Client: The target is a BURP domain-containing protein from Pentapetalae: MEMMMADALEECEWAPNAGKTKRCVGSIEDMIHFATSLLGRNITARSTESTAGSSHEVMLGTVKGINSRRVTKSVSCHQMLFPFLLYYCHSVPKVRVYEVDLLDPKTKVKINHGVAICHRDTSAWSATHWAFLALGSQPGLIEVCHWIFENDLTWTIAD

The starting nanobody is: EVQLVESGGGLVQPGGSLRLSCAASGYFFRSFDMGWYRQAPGKGREFVAAITEFGSTVYADSVKGRFTISRDNSKNTVYLQMNSLRAEDTAVYYCAAWYPWRPEYEYWGQGTQVTVSS

A model of the two together, with the target as the first chain:
């Protein structure tokens, strides 16, 4: 526990990447202030919702691009392991955000709602990052996408 | 800071098996993409396998069908089961980790030696 708290506080002290802004926030009010300072006041929060553990097999259903699939700026907030409410929030420029229906492979019924973020600009990523080796590409040549965890929040300008 | 500690390396005969472990620390331990790389003497670091936070796996062609990567999120530990080992698998094996939101930074363990010889 003490080691995890020290790790969380150390993460709050990391310098942000060029062109990004970050803040650790201890309240929803501070989170909203940070998000609105970067995106304006007309914002929407999204998170992945799960009713079944991460070990269950799922099928992808409808995929909807937020903001008409335009490249946008978002603020992502990650819940930290800490005795008090603590989020690590950071700006994420040049992303596309998608909402995805997650289906039971057997019944085809929607069982979860997923949120994915695709990074348009990967030019600063490590060349040895596994995604480039798996996809046969290089930083800056492809988008790389990942899911938003159920305990995390992604803020975007409202549609 | 993320710390990675590998274990399970050793000396093994061709055709044998080893299981490597990598224990990861960090406040977002379930968020890591994890991977294994290896480096033989006089060569560059080579990708072996990766596993995402949701359990999707990717393998280098040279190890497909022989190696299996897995993770135990309750222990924040990644495993590499290596079967049907060959002499060319001899290398120092490194565990690597990435946060989804900071993929320009990669974290490495100190490595564990695997030696396959008759």
């Amino acid at each position: 526990m003490e080691m995890m708290m020290a790790d969380a506080l150390e993460e709050c002290e990391w310098a942000p990447n060029a062109g990004k802004t970050k803040r650790c926030v201890g309240s929803i009010e501070d989170m909203i202030h940070f998000a609105t300072s970067l995106l304006g006041r007309n914002i929407t929060a999204r998170s992945t919702e799960s009713t079944a553990g991460s070990s269950h097999e799922v099928m992808l259903g409808t995929v909807k691009g937020i903001n008409s699939r335009r490249v946008t700026k978002s603020v992502s907030c990650h819940q930290m392991l800490f005795p008090f409410l603590l989020y690590y929030c950071h700006s994420v420029p040049k992303v596309r955000v998608y909402e995805v229906d997650l289906l039971d492979p057997k019944t085809k019924v929607k069982i979860n709602h997923g949120v994915a973020i695709c990074h348009r600009d990967t030019s600063a990523w490590s060349a040895t990052h596994w995604a480039f080796l798996a996809l046969g590409s290089q930083p800056g040549l492809i988008e790389v996408c990942h899911w938003i965890f159920e305990n995390d929040l992604t803020w975007t300008i409202a549609d | 800071e993320v710390q990675l500690v590998e274990s399970g390396g050793g000396l093994v005969q061709p055709g044998g098996s080893l299981r490597l472990s990598c224990a990861a620390s960090g406040y977002f331990f379930r968020s890591f993409d994890m991977g294994w790389y290896r480096q033989a003497p006089g060569k560059g670091r080579e990708f072996v396998a990766a596993i995402t936070e949701f359990g999707s796996t990717v393998y280098a062609d040279s190890v497909k069908g022989r190696f299996t990567i897995s993770r135990d999120n309750s222990k924040n530990t990644v495993y590499l089961q290596m079967n049907s080992l060959r002499a060319e698998d001899t290398a120092v094996y490194y565990c690597a980790a990435w946060y989804p939101w900071r993929p320009e930074y990669e974290y490495w363990g100190q490595g564990t030696q695997v030696t396959v010889s008759s």

Consultant: Every structure and binding effect discussed here is computed, not measured.

Client: What do E53W in CDR2 and W98H in CDR3 do, numbering sequentially along each chain?

Consultant: The pair is predicted to be neutral. Where Glu53 lies against the target's Phe149, tryptophan also reaches Trp147 and Ile148. His98 keeps the target's His129 but, being smaller than tryptophan, loses Trp130. Gain and loss may cancel, and the starting design remains the reference.

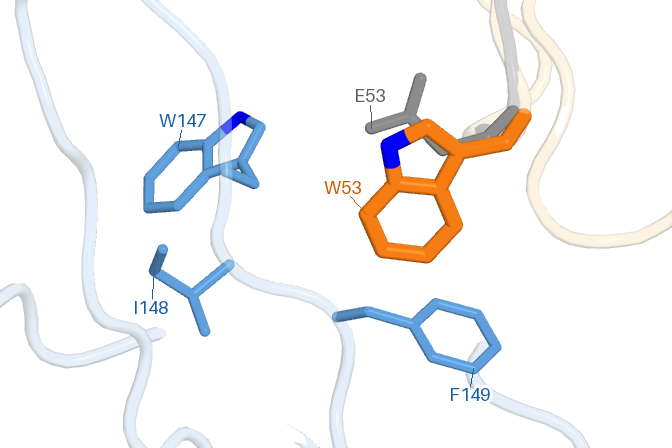
E53W beside the target's Trp147, Ile148 and Phe149, with the old side chain gray, the new one orange and target residues blue. In every panel, a dashed line is a polar contact in that particular model; the text follows the consensus of the predictions, so the two can differ.

Client: What about P100L and R102L in CDR3?

Consultant: Binding is predicted to stay about the same, so neither is kept. Leu100 loses proline's contact with the target's His146. Leu102 trades arginine's salt bridge to the target's Glu11 and packing on Trp14 for contact with Lys20. The binder's Val2, Phe32 and Tyr99 now meet that tryptophan, perhaps compensating.

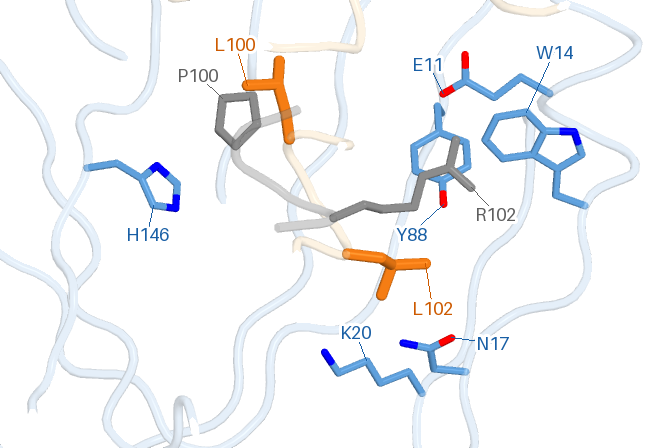
P100L and R102L with the target's Glu11, Trp14, Lys20 and His146.

Client: And V58Y in CDR2 with W101K and P103Q in CDR3?

Consultant: This design is predicted to bind more weakly and is dropped. In the reference, Val58 touches the target's Ala134, Trp101 sits against His78, Tyr88 and His90, and Pro103 rests on Trp125. The variant cannot be placed reliably, and no one substitution can be blamed from this design.

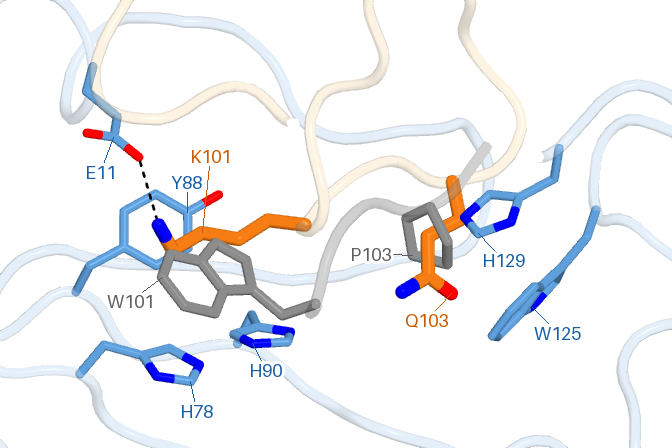
W101K and P103Q with the target's His78, Tyr88, His90 and Trp125.

Client: How does F28W in CDR1 fare alone?

Consultant: It is predicted to be neutral, leaving the reference unchanged. The larger ring keeps phenylalanine's contacts with the target's His78 and Met80 and adds Glu11 and Gln79. Elsewhere, one backbone hydrogen bond forms and another disappears. Extra contact brings no clear advantage here.

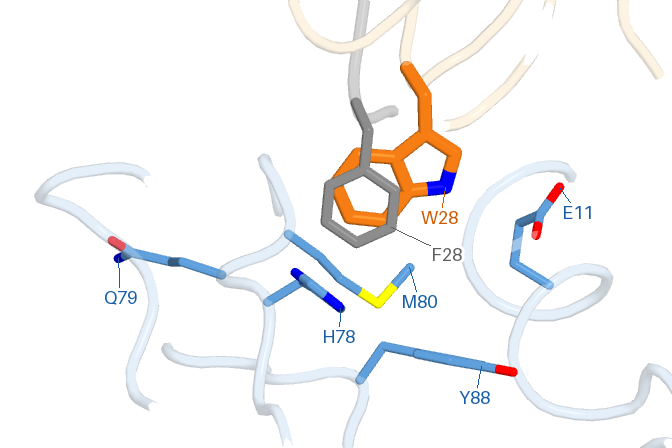
F28W with the target's Glu11, His78, Gln79 and Met80.

Client: Suppose we combine G26R and D33I in CDR1 with Y105Q in CDR3?

Consultant: Little change in binding is predicted, and the reference stands. Arg26 forms salt bridges with the target's Asp7 and Glu10, where glycine only grazes Asp7. Ile33 still lies against the target's Trp130 but cannot make aspartate's hydrogen bond. Gln105 meets the target's Trp14, whereas tyrosine brushes Asn17. The new charge pairs may offset the lost bond.

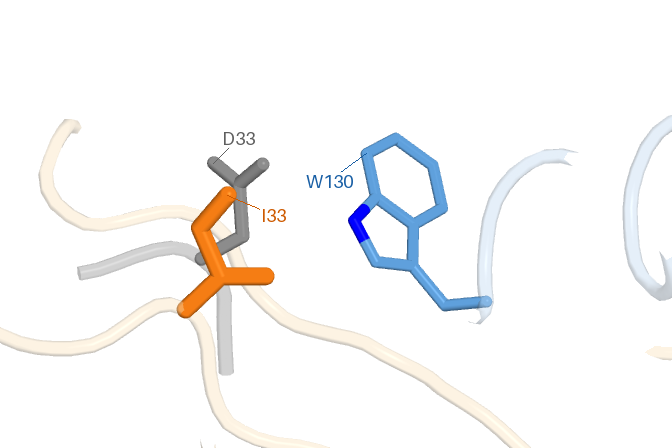
D33I beside the target's Trp130.

Client: What happens with Y27F in CDR1?

Consultant: It is predicted to diminish binding and is set aside. Tyr27 nestles against the target's Asp7, Ala8 and Met80, while the variant has no dependable placement. Only the hydroxyl is removed, so that group appears to matter, though these packing contacts do not explain why.

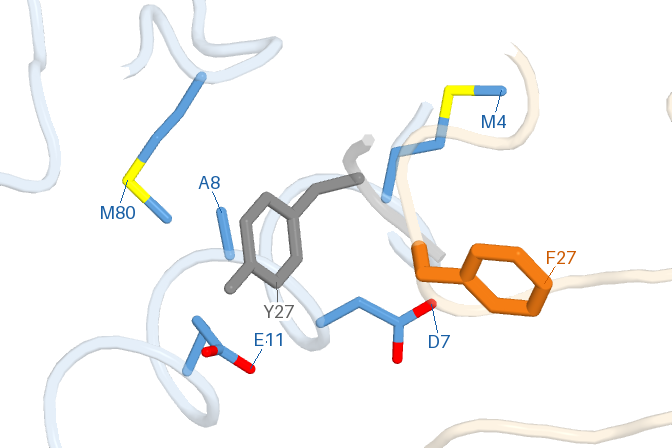
Y27F laid onto the reference pose, with the target's Asp7, Ala8 and Met80.

Client: How about W101N, E104I and E106Y, all in CDR3?

Consultant: Together they are predicted to be deleterious, so none is retained. They remove the Trp101 ring, Glu104's hydrogen bond to the target's Asn17, and Glu106's hydrogen bonds to the target's Ser126 and Thr128. The resulting arrangement is too uncertain to separate these losses.

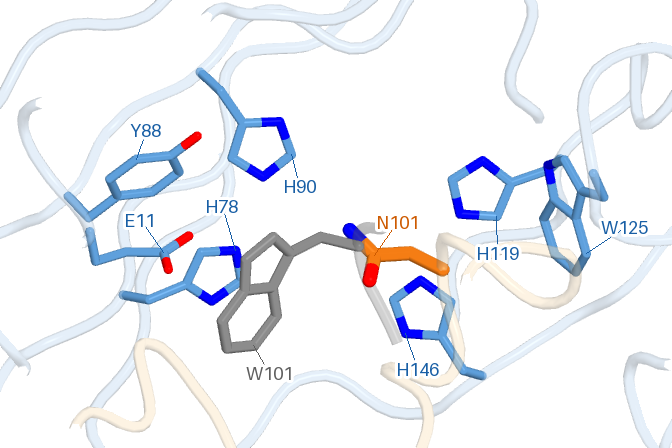
W101N laid onto the reference pose, with the target's His78, Tyr88 and His90.

Client: What does W101K do by itself?

Consultant: Weaker binding is predicted, and the reference keeps tryptophan. Although the variant's position is uncertain, this isolates one substitution. A flexible, charged lysine probably cannot replace a broad, flat ring against the target's His78, Tyr88 and His90.

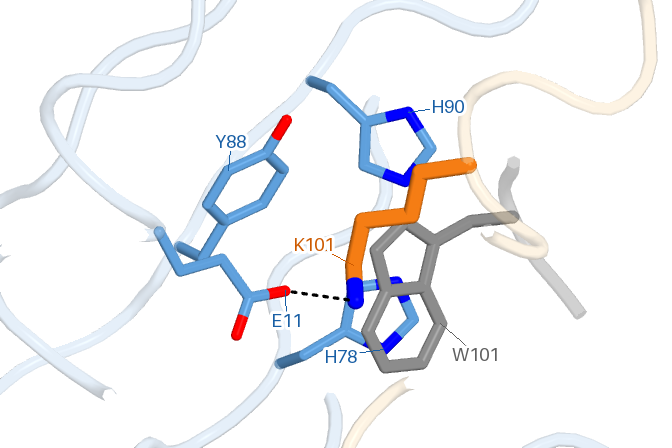
W101K with the target's Glu11, His78, Tyr88 and His90.

Client: And W101Q paired with E104I?

Consultant: The pair is predicted to diminish binding and is not adopted. No convincing complex emerges. Glutamine, like lysine and asparagine, lacks an aromatic face, which fits a need for one at 101. However, Ile104 also gives up the hydrogen-bonding group that meets the target's Asn17.

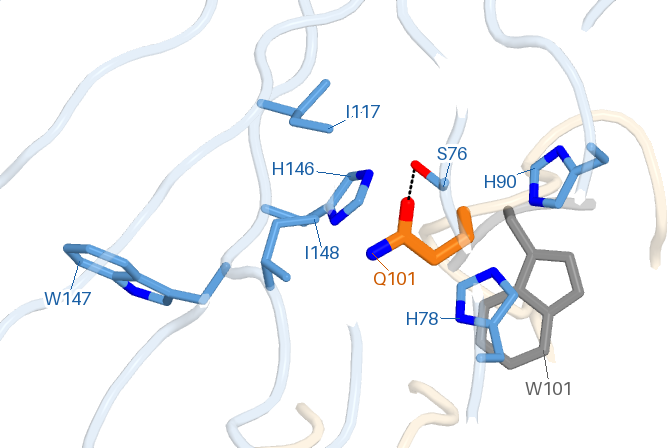
W101Q with the target's His78, His90 and His146.

Client: What about W98D and Y99F in CDR3?

Consultant: They are predicted to be deleterious, so the reference holds. Trp98 covers the target's His129 and Trp130, and Tyr99 touches Glu11. A small, charged aspartate may suit those rings poorly, but with Tyr99's hydroxyl also gone and the binding geometry unresolved, the cause stays open.

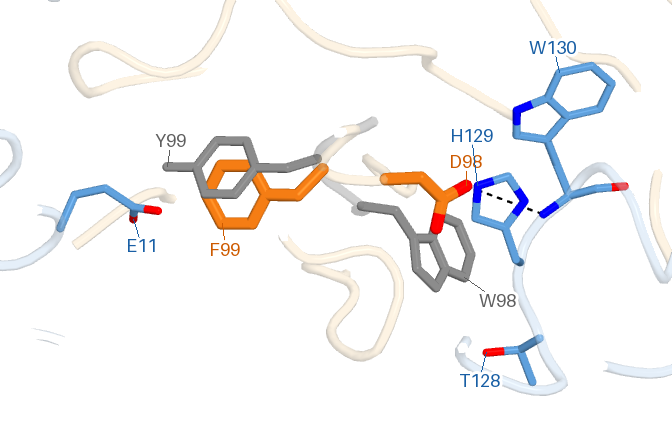
W98D and Y99F with the target's Glu11, His129 and Trp130.

Client: What is the effect of E106P?

Consultant: It is predicted to be neutral and is not carried forward. Proline rests against the target's Ser126, giving up glutamate's hydrogen bonds to Ser126 and Thr128. The binder's framework residues Tyr37 and Phe47 gain contact with the target's Trp130, which may make up the difference.

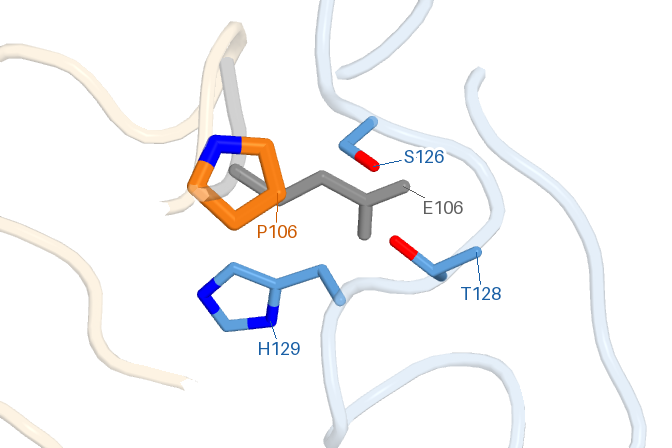
E106P with the target's Ser126, Thr128 and His129.

Client: How do S31L in CDR1 and F54G and V58F in CDR2 fare?

Consultant: This design is predicted to bind more tightly and becomes the reference. Ser31 touches the target's Phe149, whereas leucine settles against His78 and Met80. Gly54 surrenders most of phenylalanine's contact with the target's Trp147 and Phe149. Phe58 keeps the target's Ala134 and adds Trp130.

The binder's Arg30 also gains a salt bridge to the target's Asp152 and a hydrogen bond to the Gln79 backbone. Better hydrophobic packing is a plausible reason, but the three substitutions share the credit.

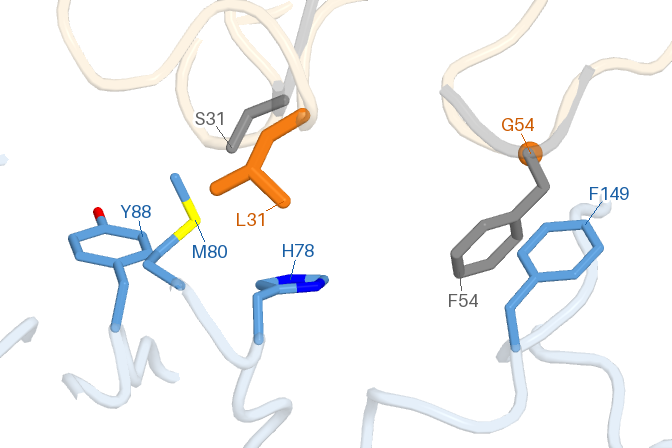
S31L and F54G, with the old binder laid onto the new pose, near the target's His78, Met80 and Phe149.

Client: From there, what do D33Y and F58G do?

Consultant: They are predicted to be strongly deleterious and are discarded. Both positions face the target's Trp130: Asp33 hydrogen-bonds to it and Phe58 lies against it. Tyrosine may crowd that ring while glycine leaves it uncovered, though no trustworthy pose is available to confirm either idea.

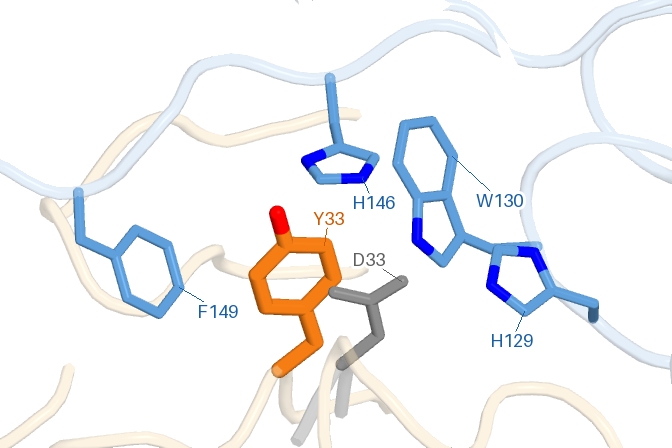
D33Y with the target's His129, Trp130, His146 and Phe149.

Client: And E53S, G54F and F58V?

Consultant: Binding is predicted to weaken, so the reference stays. Ser53 removes a negative charge near the target's Asp152 and only skims Phe149. Phe54 regains the target's Trp147 and Phe149, while Val58 touches Trp130 but loses Ala134. The binder's Arg30 loses its salt bridge. This suggests the earlier gain involves position 54 or 58, although Ser53 clouds the comparison.

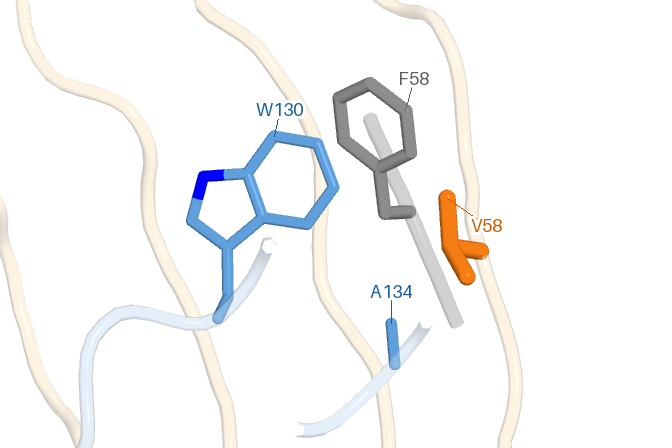
F58V with the target's Trp130 and Ala134.

Client: What about E106D alone?

Consultant: It is predicted to be beneficial, and this design becomes the reference. Aspartate keeps both hydrogen bonds to the target's Ser126 and Thr128 and now also fits against Thr128. With the same charge and one less methylene, it probably holds this target loop more snugly.

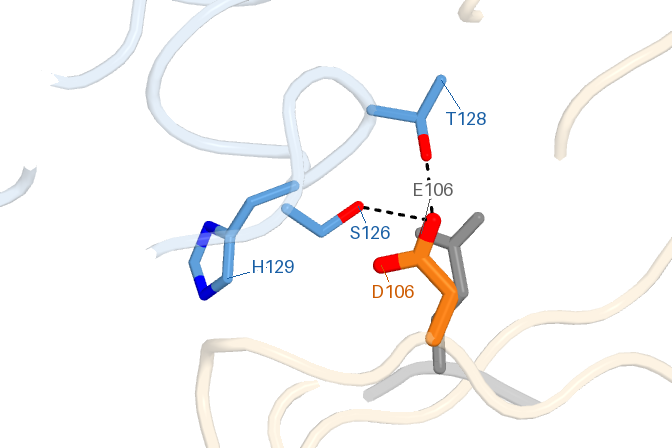
E106D with the target's Ser126, Thr128 and His129.

Client: What happens when F28W accompanies E53D?

Consultant: The pair is predicted to boost binding, giving a new reference. Trp28 retains phenylalanine's contacts here with the target's Glu11, Met80 and Tyr88, loses Cys12, and adds Ala8 and Leu86. Asp53 gains contact with the target's Phe149 but, like glutamate, sits near the similarly charged Asp152. Since F28W alone is predicted to be neutral in the starting design, the gain could come from Asp53, the changed surroundings, or both.

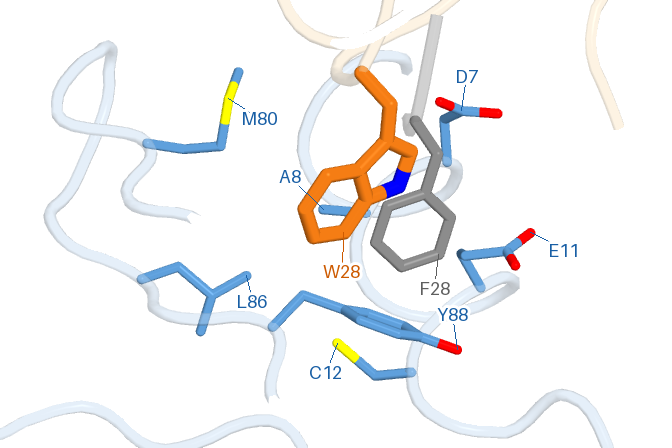
F28W with the target's Ala8, Glu11, Met80, Leu86 and Tyr88.

Client: How about W98Y with D106E?

Consultant: This design is predicted to bind much more weakly and is not kept. Tyr98 touches the target's His129 and Trp130, as tryptophan does. Glu106, however, loses aspartate's hydrogen bonds and hardly reaches the target's Ser126. The binder's Tyr27 also slips from the target's Met4 and Asp7. Undoing E106D probably contributes, but the smaller ring at 98 may too.

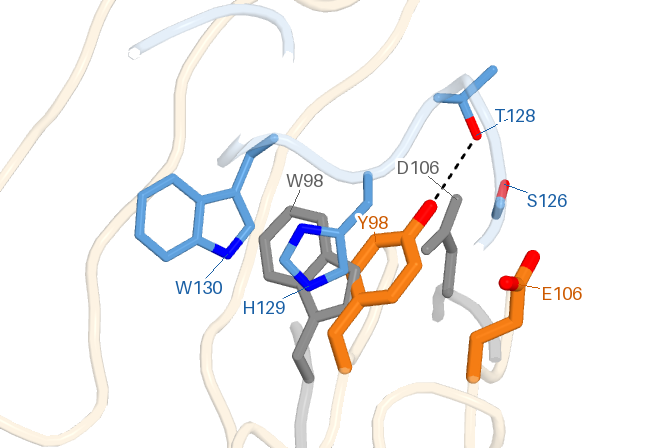
W98Y and D106E with the target's Ser126, Thr128, His129 and Trp130.

Client: And R102F?

Consultant: It is predicted to diminish binding sharply, so arginine stays. Phenylalanine abandons the target's Glu11 and Trp14 for Lys20 and His90, and the binder shifts, with its Tyr27 moving toward the target's Glu11 and Cys12. The earlier Leu102 design loses the same salt bridge with little predicted change, so the rigid ring or the different surrounding residues may also matter.

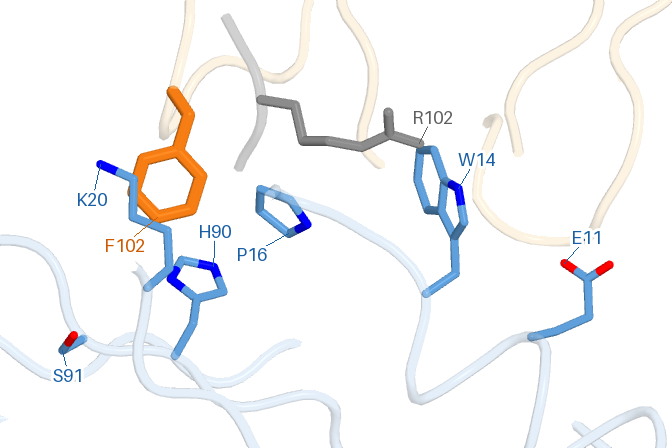
R102F with the target's Glu11, Trp14, Lys20 and His90.

Client: Which design is best overall?

Consultant: The one carrying F28W, S31L, E53D, F54G, V58F and E106D. It is predicted to bind far more tightly than the starting design, with a confidently modelled interface.

Its sequence is: EVQLVESGGGLVQPGGSLRLSCAASGYWFRLFDMGWYRQAPGKGREFVAAITDGGSTFYADSVKGRFTISRDNSKNTVYLQMNSLRAEDTAVYYCAAWYPWRPEYDYWGQGTQVTVSS

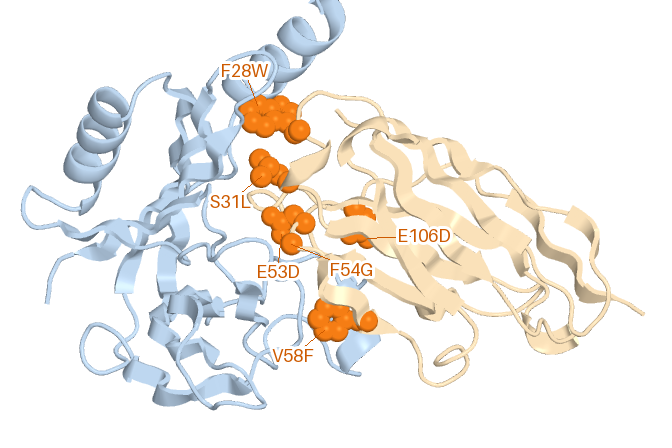
The final complex, with the target pale blue, the binder pale orange and side chains that differ from the start as orange spheres.

Client: What does this target want from a binder?

Consultant: The predictions favor aromatic packing supported by well-placed polar groups. Single substitutions give the clearest evidence: tryptophan at 101 against the target's His78, Tyr88 and His90; tyrosine at 27, which in the best design hydrogen-bonds to the target's Phe84 backbone; arginine at 102 beside the target's Glu11; and a short aspartate at 106 for the target's Ser126 and Thr128.

With less certainty about each position, they favor hydrophobic Trp28 and Leu31 around the target's Met80, and Asp33, Phe58 and Trp98 around its Trp130, alongside the binder's framework Tyr37 and Phe47. The binder's Arg30 pairs with the target's Asp152, while small residues suffice at 53 and 54.

They argue against nonaromatic polar residues at 101, phenylalanine at 27 or 102, and combining a bulky residue at 33 with glycine at 58.